The starting design is a 71-residue minibinder that sits against a pentapeptide repeat-containing protein from Solirubrobacterales.

Target sequence: MAVPARPATPVAPEDDAPVVTDRYAGQRFLGVSLVDTVLRDCDLANVDARRAHVTRLEVHRCRGTGAMLMGTRLRDVVVRDCRVDLATFAQVTMERVVFEDCVLRDSSFAGARLHSVAFVDCDLGSADFEGASCSRVELRGCRLEGVRGIEGLRGARLPWGDLLEHAPVLAAALGLGIIDEEQP

Starting design: MKKKTFNLADKKYESDGKIIDSETKTFADGRIYYVDTYNVIDENGKKYKIPVTYYEKNGKPKVVFSYLQEV

Co-folded model of the target and the binder:
Amino acid sequence: MAVPARPATPVAPEDDAPVVTDRYAGQRFLGVSLVDTVLRDCDLANVDARRAHVTRLEVHRCRGTGAMLMGTRLRDVVVRDCRVDLATFAQVTMERVVFEDCVLRDSSFAGARLHSVAFVDCDLGSADFEGASCSRVELRGCRLEGVRGIEGLRGARLPWGDLLEHAPVLAAALGLGIIDEEQP
Amino acid sequence: MKKKTFNLADKKYESDGKIIDSETKTFADGRIYYVDTYNVIDENGKKYKIPVTYYEKNGKPKVVFSYLQEV
């Protein structure tokens, strides 16, 4: 039995990479080019970072509610302990990206191309994967209630226990119902 | 006068090289950062501004990020 290749670890920013802590809420960073940087404790709510090019970025304890990242290219990125709900990653390209301990509720990955991506202990409730494609994608310890566009997660892998927990989401995507039986 | 070309969002932007605004910032790492802003035009002549944030590393500028501002 062949084991599919797992997501690769993102390449870290260089050792002396800048560490940025600031408030950028609502600011426009169209087409931003960002390399070898650490964002820590930033307010990035509702930032406009469409069509960005990002390489070797770490994002820790940031608030990205409503961030717009449509068409952005991400390579070697770690996002840890962040609130990134209501954000749009529509049409993004990701290569070697990890989301860990993040709130991604109601975020869109519509049309995203995900290569070597791991979601670890993330809340993906009501996230949208319509039209997405996945290669070497894993979801571990994630909440998936209300996820839309489940076919866009084709090729993604989950631990057995997680798969059982979210069977209703998968059944719904196939048009299968669940019989509601009383429990003592 | 030294002309500069910027490549952002998969497009080229041309500048006359004049810095139209310059400021300094200090981030959490305690390092001094400079923000120099340029007027630029795209291939169709549409005008933008590009703020460039950088710091000195080994006596040379190291760019942290740059982005487009619509005018």
């Amino acid at each position: 039995m062949a084991v599919p290749a797992r997501p690769a670890t993102p390449v870290a920013p260089e050792d002396d990479a800048p560490v940025v802590t600031d408030r950028y809420a609502g600011q426009r960073f169209l087409g931003v080019s960002l390399v070898d940087t650490v964002l820590r404790d930033c307010d990035l709510a509702n930032v406009d970072a469409r069509r960005a090019h990002v390489t070797r970025l770490e994002v820790h304890r940031c608030r990205g509610t409503g961030a717009m990242l449509m068409g952005t290219r991400l390579r070697d990125v770690v996002v840890r302990d962040c609130r990134v709900d209501l954000a749009t990653f529509a049409q993004v390209t990701m290569e070697r990206v990890v989301f860990e301990d993040c709130v991604l509720r109601d975020s869109s990955f519509a049309g995203a191309r995900l290569h070597s991506v791991a979601f670890v202990d993330c809340d993906l409730g009501s996230a949208d994967f319509e039209g997405a494609s996945c290669s070497r994608v894993e979801l571990r310890g994630c909440r998936l209630e209300g996820v839309r566009g489940i076919e866009g997660l084709r090729g993604a892998r989950l631990p057995w226990g997680d798969l059982l927990e979210h069977a209703p989401v998968l059944a719904a995507a196939l048009g299968l119902g669940i019989i509601d039986e009383e429990q003592p | 006068m030294k002309k500069k070309t910027f490549n952002l969002a998969d497009k080229k932007y041309e500048s006359d090289g004049k810095i139209i605004d310059s400021e300094t910032k200090t981030f959490a790492d305690g390092r001094i950062y400079y923000v120099d802003t340029y007027n630029v035009i795209d291939e169709n002549g549409k005008k933008y501004k590009i703020p460039v944030t950088y710091y000195e590393k080994n006596g040379k500028p190291k760019v942290v990020f740059s982005y487009l501002q619509e005018v």

The structures and outcomes described here come from a structural model and remain unverified predictions.

The binder's sixth strand and the loop after it run along the target, with S66 and L68 forming backbone hydrogen bonds to target S33 and L30. Beside them, F65 rests on target V32 and L34, and Y67 on target F29 and V32. The binder also cradles a loop near the target's N-terminus: Y33, Y55 and V64 surround its P18, F27 meets its V20, and D29 and R31 hydrogen-bond to its backbone. Binder K57 and K62 pair with the acidic start of that loop. Elsewhere, binder A9 leans on target R51, and D10 engages target H53 and R73.

The first design carries A28V+Y33F. Binder A28, in a loop, only grazes target V19 and T21, while Y33, on the fourth strand, lies against target P18. Following these mutations, the target is predicted to be bound about as well as by the starting design. V28 now rests on target T21, F33 keeps the proline contact, and binder R31 also reaches the proline. The extra nonpolar contact seems to add little, though the two mutations could offset each other. Neither is kept.

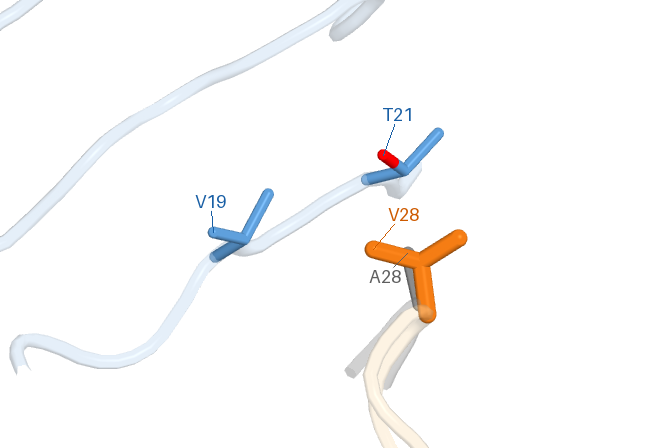
A28V beside target V19 and T21, with the old side chain in gray, the new one in orange and target residues in blue. Throughout, dashed lines are the polar contacts of just the one model drawn; the discussion ignores those that don't recur across predictions.

Y55I+Y67F changes two binder tyrosines: Y55 on the fifth strand, which touches target P18, and loop residue Y67, which covers target F29 and V32. With this pair, the complex shows severely impaired binding in the prediction. The model cannot place the binder reliably, so there are no new contacts to read. Losing the ring at 55, the hydroxyl at 67, or both could be responsible. The starting design remains the best so far.

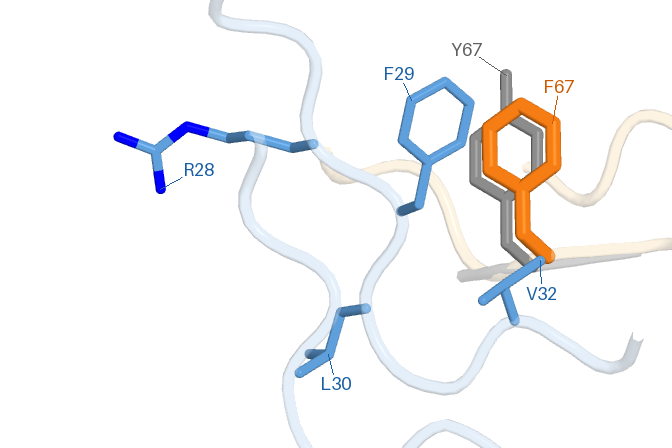
Y67F with target R28, F29, L30 and V32.

K25N replaces a lysine on the binder's third strand that has no lasting contact with the target. Compared with the starting design, this binder shows a predicted gain in affinity. N25 makes no lasting contact either, although a salt bridge appears between binder E70 and target R28. The effect may be indirect, since the contacts at position 25 do not explain it. K25N is carried forward.

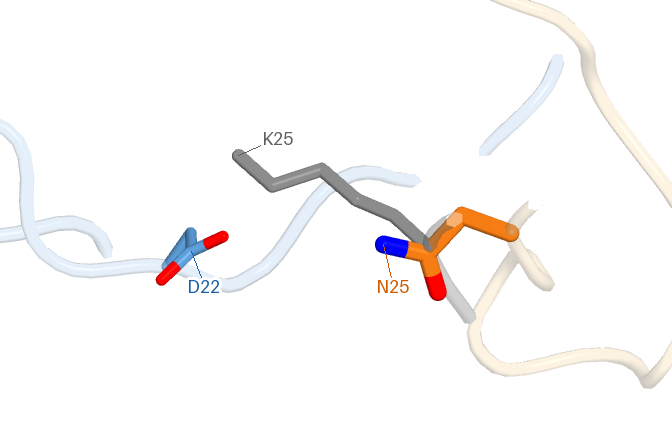
K25N and target D22.

A28N+V64I is built on that design. Binder A28 just brushes target V19. V64, on the sixth strand, touches target P18 and T37 and shares a backbone hydrogen bond with target V35. With both mutations, the target is expected to be held much more tightly. N28 pairs its backbone with that of target V19, nestles against V19 and V20, and hydrogen-bonds to both the backbone and side chain of target T21. I64 keeps the bond to V35 but gives up the other contacts, while binder F65 gains target F29.

Asparagine's small amide can both donate and accept hydrogen bonds, which suits a loop with exposed backbone groups and a threonine. That makes N28 a plausible source of the gain, but the mutations are not tested apart. Both join K25N in the best design so far.

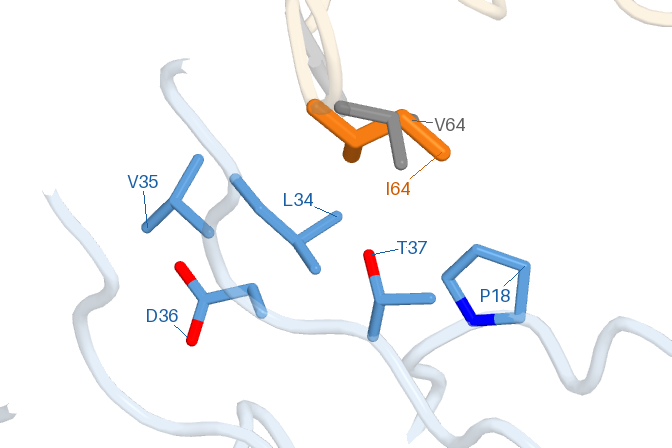
V64I with target P18, L34, V35, D36 and T37.

In F27I+K57R, the affected binder residues are F27, which spans target P18 and V20 from the third strand, and K57, which forms salt bridges to target E14 and D16 from the fifth. Following these mutations, the target is predicted to be bound far more poorly than by the best design so far. R57 preserves the salt bridges, but I27 reaches only P18. Binder Y33 replaces Y55 against that proline, and D10 gains a hydrogen bond to target H53. The lost V20 contact is a likely cost, though the bulkier arginine may contribute. The pair is discarded.

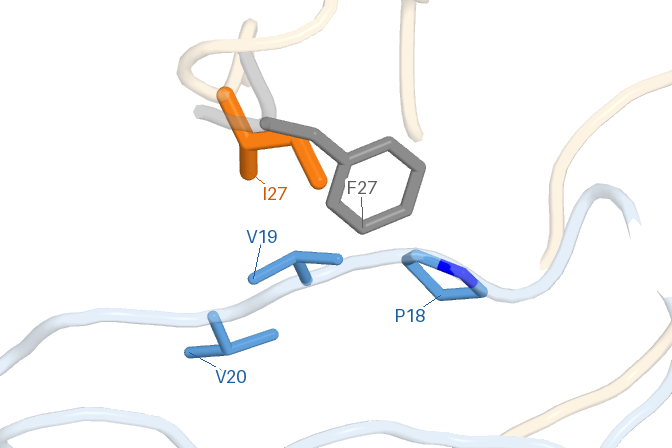
F27I with target P18, V19 and V20.

I41V shortens a side chain on the binder's fourth strand that makes no persistent target contact. The modelled complex shows essentially unchanged binding. V41 also stays clear of the target, and exchanging one strand-friendly, branched residue for another probably disturbs the fold very little. I41 is retained.

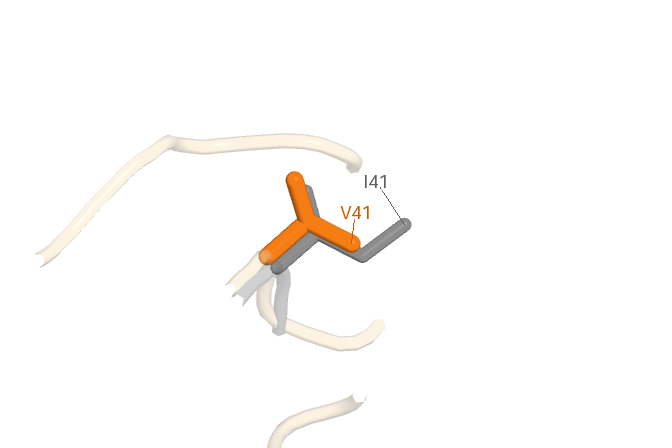
I41V, with no target residue close enough to be drawn.

Y67Q puts a flexible, polar side chain in place of the binder ring that lies on target F29 and V32. Against the best design so far, this binder shows a large predicted loss of affinity. Q67 hydrogen-bonds to target Q27 and still touches F29, but no longer V32. The wider interface rearranges too. Binder A9, F65 and L68 pick up target L30, Y24 and R28 respectively, while binder D10 and R31 lose their salt bridges and N28 leaves target V20. Tyrosine may help hold the binder in register across this hydrophobic patch. Y67 stays.

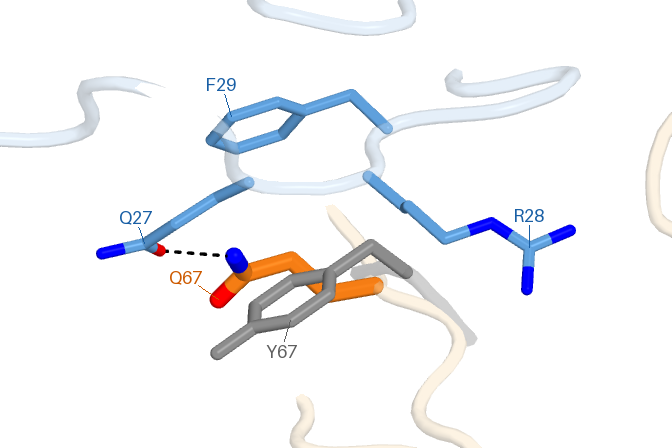
Y67Q with target Q27, R28 and F29, shown with the old binder laid onto the new pose.

R31N alters the fourth-strand binder arginine, which grips target D16 through a salt bridge and a hydrogen bond to its backbone. Should it be adopted, the target is predicted to be held much more weakly. No trustworthy binding arrangement emerges for this design. Asparagine is shorter and uncharged, so it probably cannot reach and secure the acidic loop as arginine does. R31 is kept.

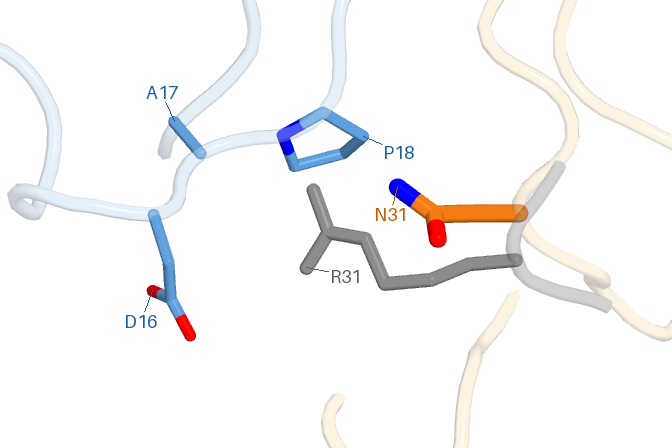
R31N with target D16, A17 and P18, shown with the variant laid onto the earlier design's pose.

L8E introduces a charge on the binder's first strand, where leucine makes only glancing contact with target G31 and S33. Following L8E, the model has the target bound less well than by the best design so far. E8 does gain a hydrogen bond to target S33. That bond may not repay the cost of drawing a carboxylate partly out of water, or the leucine may support the binder's own fold. The mutation is dropped.

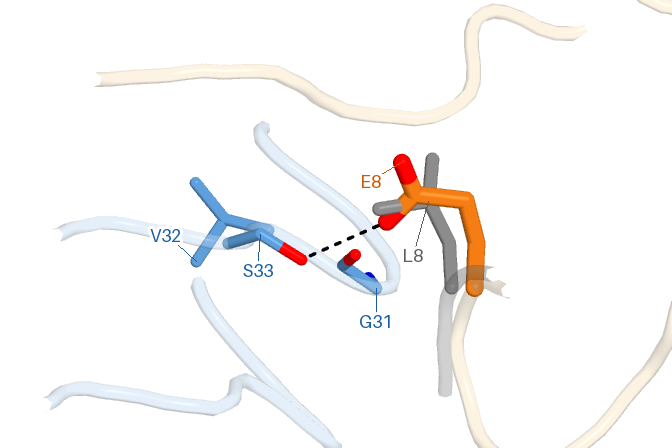
L8E with target G31, V32 and S33.

F65M changes the sixth-strand binder residue that sits on target F29, V32 and L34. With methionine here, the complex shows improved binding in the model. M65 keeps V32 and L34 but lets go of F29, and binder R31 loses its salt bridge to target D16 while still bonding to that residue's backbone. These losses do not explain a gain, though a flexible hydrophobic chain may fit the valine and leucine more comfortably than a rigid ring. F65M joins K25N, A28N and V64I in the best design so far.

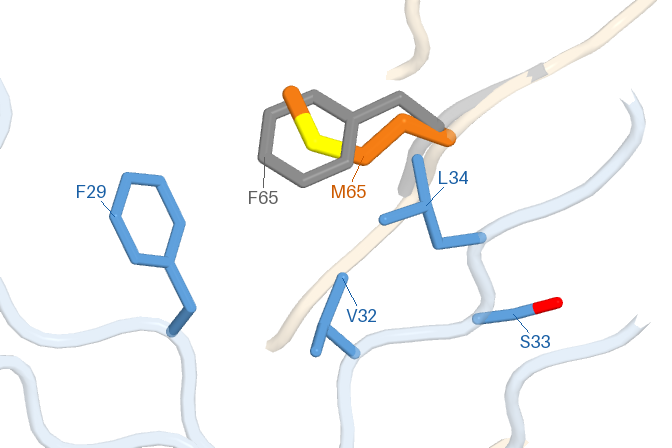
F65M with target F29, V32, S33 and L34.

A9E+N28I involves two binder loops. A9 touches target R51 and hydrogen-bonds to it through its own backbone, while N28 is bonded to target V19 and T21 and rests against V19 and V20. Relative to the best design so far, this binder shows a computed loss of affinity. E9 forms a salt bridge with target R51 and touches G31, but I28 is left with only a nonpolar contact to T21. The new charge pair probably cannot make up for the lost hydrogen bonds, although neither mutation is tested alone. Both are set aside.

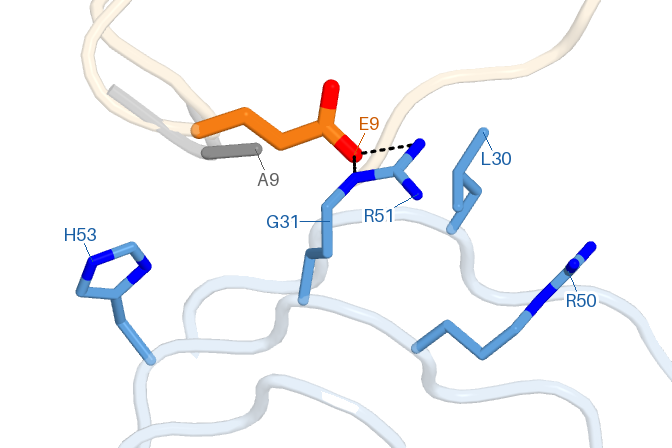
A9E with target L30, G31, R50, R51 and H53.

D10N+F27M changes binder D10, the salt-bridge partner of target R73, and F27, which covers target P18 and V20. With this pair in place, the target is expected to be held far more weakly. Neutral N10 only skims target H53, M27 touches P18 without V20, and binder A9 no longer rests on target R51. Binder Y55 and K57 make new contacts with target D16, and I64 with target P18, apparently without compensating. Either the missing charge or the missing ring could account for the drop, and neither mutation is kept.

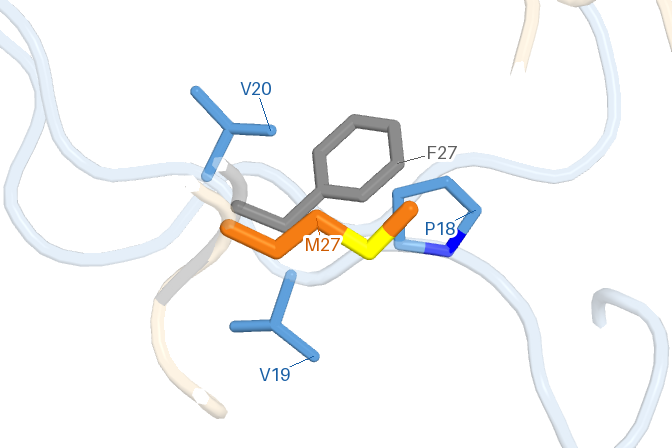
F27M with target P18, V19 and V20.

F27Y on its own adds a hydroxyl to the binder ring lying across target P18 and V20. Following F27Y, the target is predicted to be bound worse than by the best design so far. Y27 keeps V20 but loses P18. Binder N28 slips off V20, Y33 takes over from Y55 at the proline, and Y55 and K57 gain contacts with target D16. Since isoleucine, methionine and tyrosine each touch only one of the two nonpolar residues, phenylalanine's advantage may lie in reaching both. F27 stays.

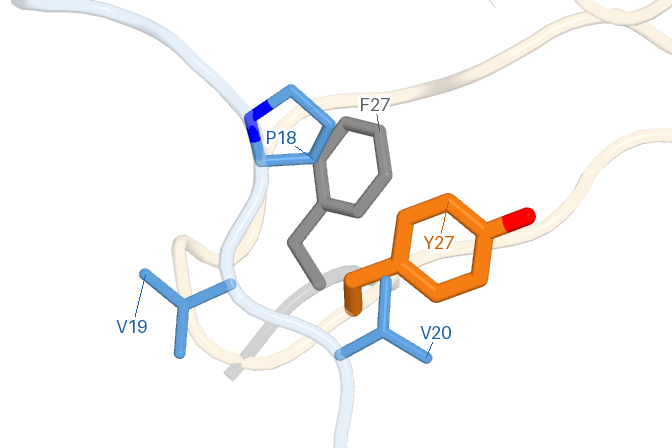
F27Y with target P18, V19 and V20.

K62P places proline in the binder's sixth strand. The lysine there forms salt bridges with target E14 and D36 and lies against D36, though it is also near the like charge of target R56. The predicted complex shows greatly impaired binding. P62 has no stable contact with the target, and the binder settles in a different position. Proline removes the charge and lacks a backbone NH, so it may also distort the strand that runs along the target. K62 is retained.

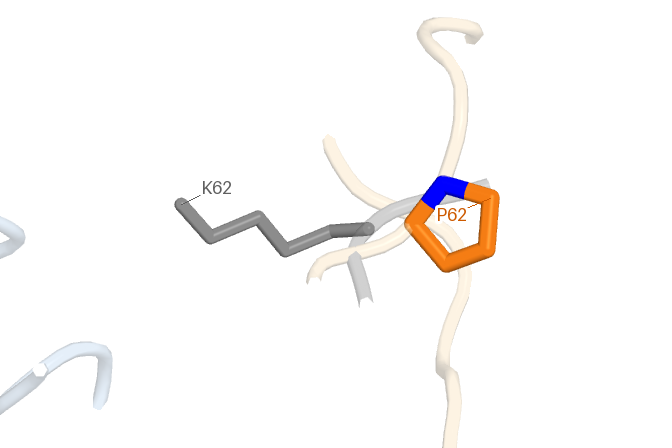
K62P, shown with the old binder laid onto the new pose and no target residue close enough to be drawn.

Y55F+K57E changes two residues on the binder's fifth strand. Y55 lies on target P18, while K57 rests against target E14, forms a salt bridge with it and hydrogen-bonds to the backbone of target D15. Compared with the best design so far, this binder shows a predicted loss of affinity. F55 keeps the proline contact, which binder I64 now shares, but E57 brings a negative charge close to target D16. Binder K62 gains a salt bridge to D16 and abandons target D36. Repulsion from the acidic loop is the likelier cause, though the missing hydroxyl may also matter. The pair is not kept.

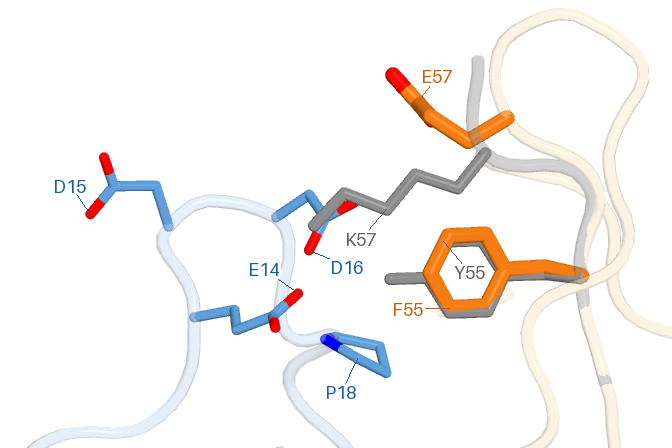
Y55F+K57E with target E14, D15, D16 and P18.

The best design overall carries K25N+A28N+V64I+F65M. Its interface is modelled with confidence, and it is predicted to bind far better than the starting design.

Final design: MKKKTFNLADKKYESDGKIIDSETNTFNDGRIYYVDTYNVIDENGKKYKIPVTYYEKNGKPKVIMSYLQEV

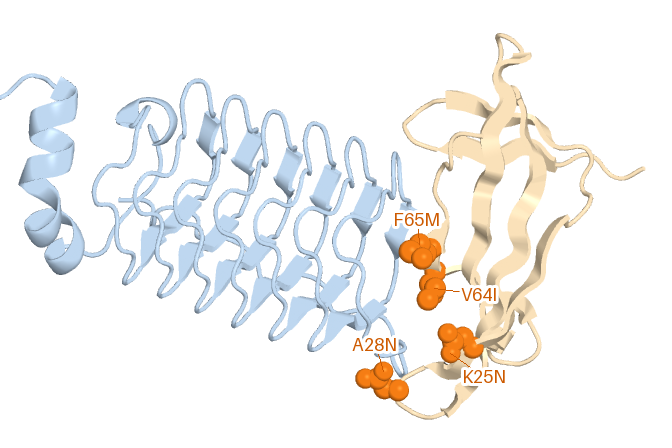
The whole final complex, with the target in pale blue, the binder in pale orange and the side chains that differ from the start as orange spheres.

For this target, the predictions favor a binder that pairs its backbone with target V35, S33 and L30 through positions 64, 66 and 68. Alongside, they favor flexible, hydrophobic M65 on target V32 and L34, and aromatic Y67 on target F29 and V32. On the target's N-terminal loop, they favor F27 across P18 and V20, a ring at 55 against P18, and N28 hydrogen-bonded to V19 and T21. The support for N28, I64 and position 55 comes only from paired mutations.

The favored charges complement the target: binder R31, K57 and K62 face its acidic E14 to D16 stretch and D36, while binder D10 and E70 meet its R73 and R28. Away from direct contact, asparagine is preferred to lysine at 25, and 41 accepts isoleucine or valine. The predictions argue against replacing F27, shortening and neutralizing R31, and putting glutamine at 67, proline at 62, or glutamate at 8 and probably 57. They also suggest that a new hydrogen bond or salt bridge is seldom worth the loss of contacts that already hold the target in place.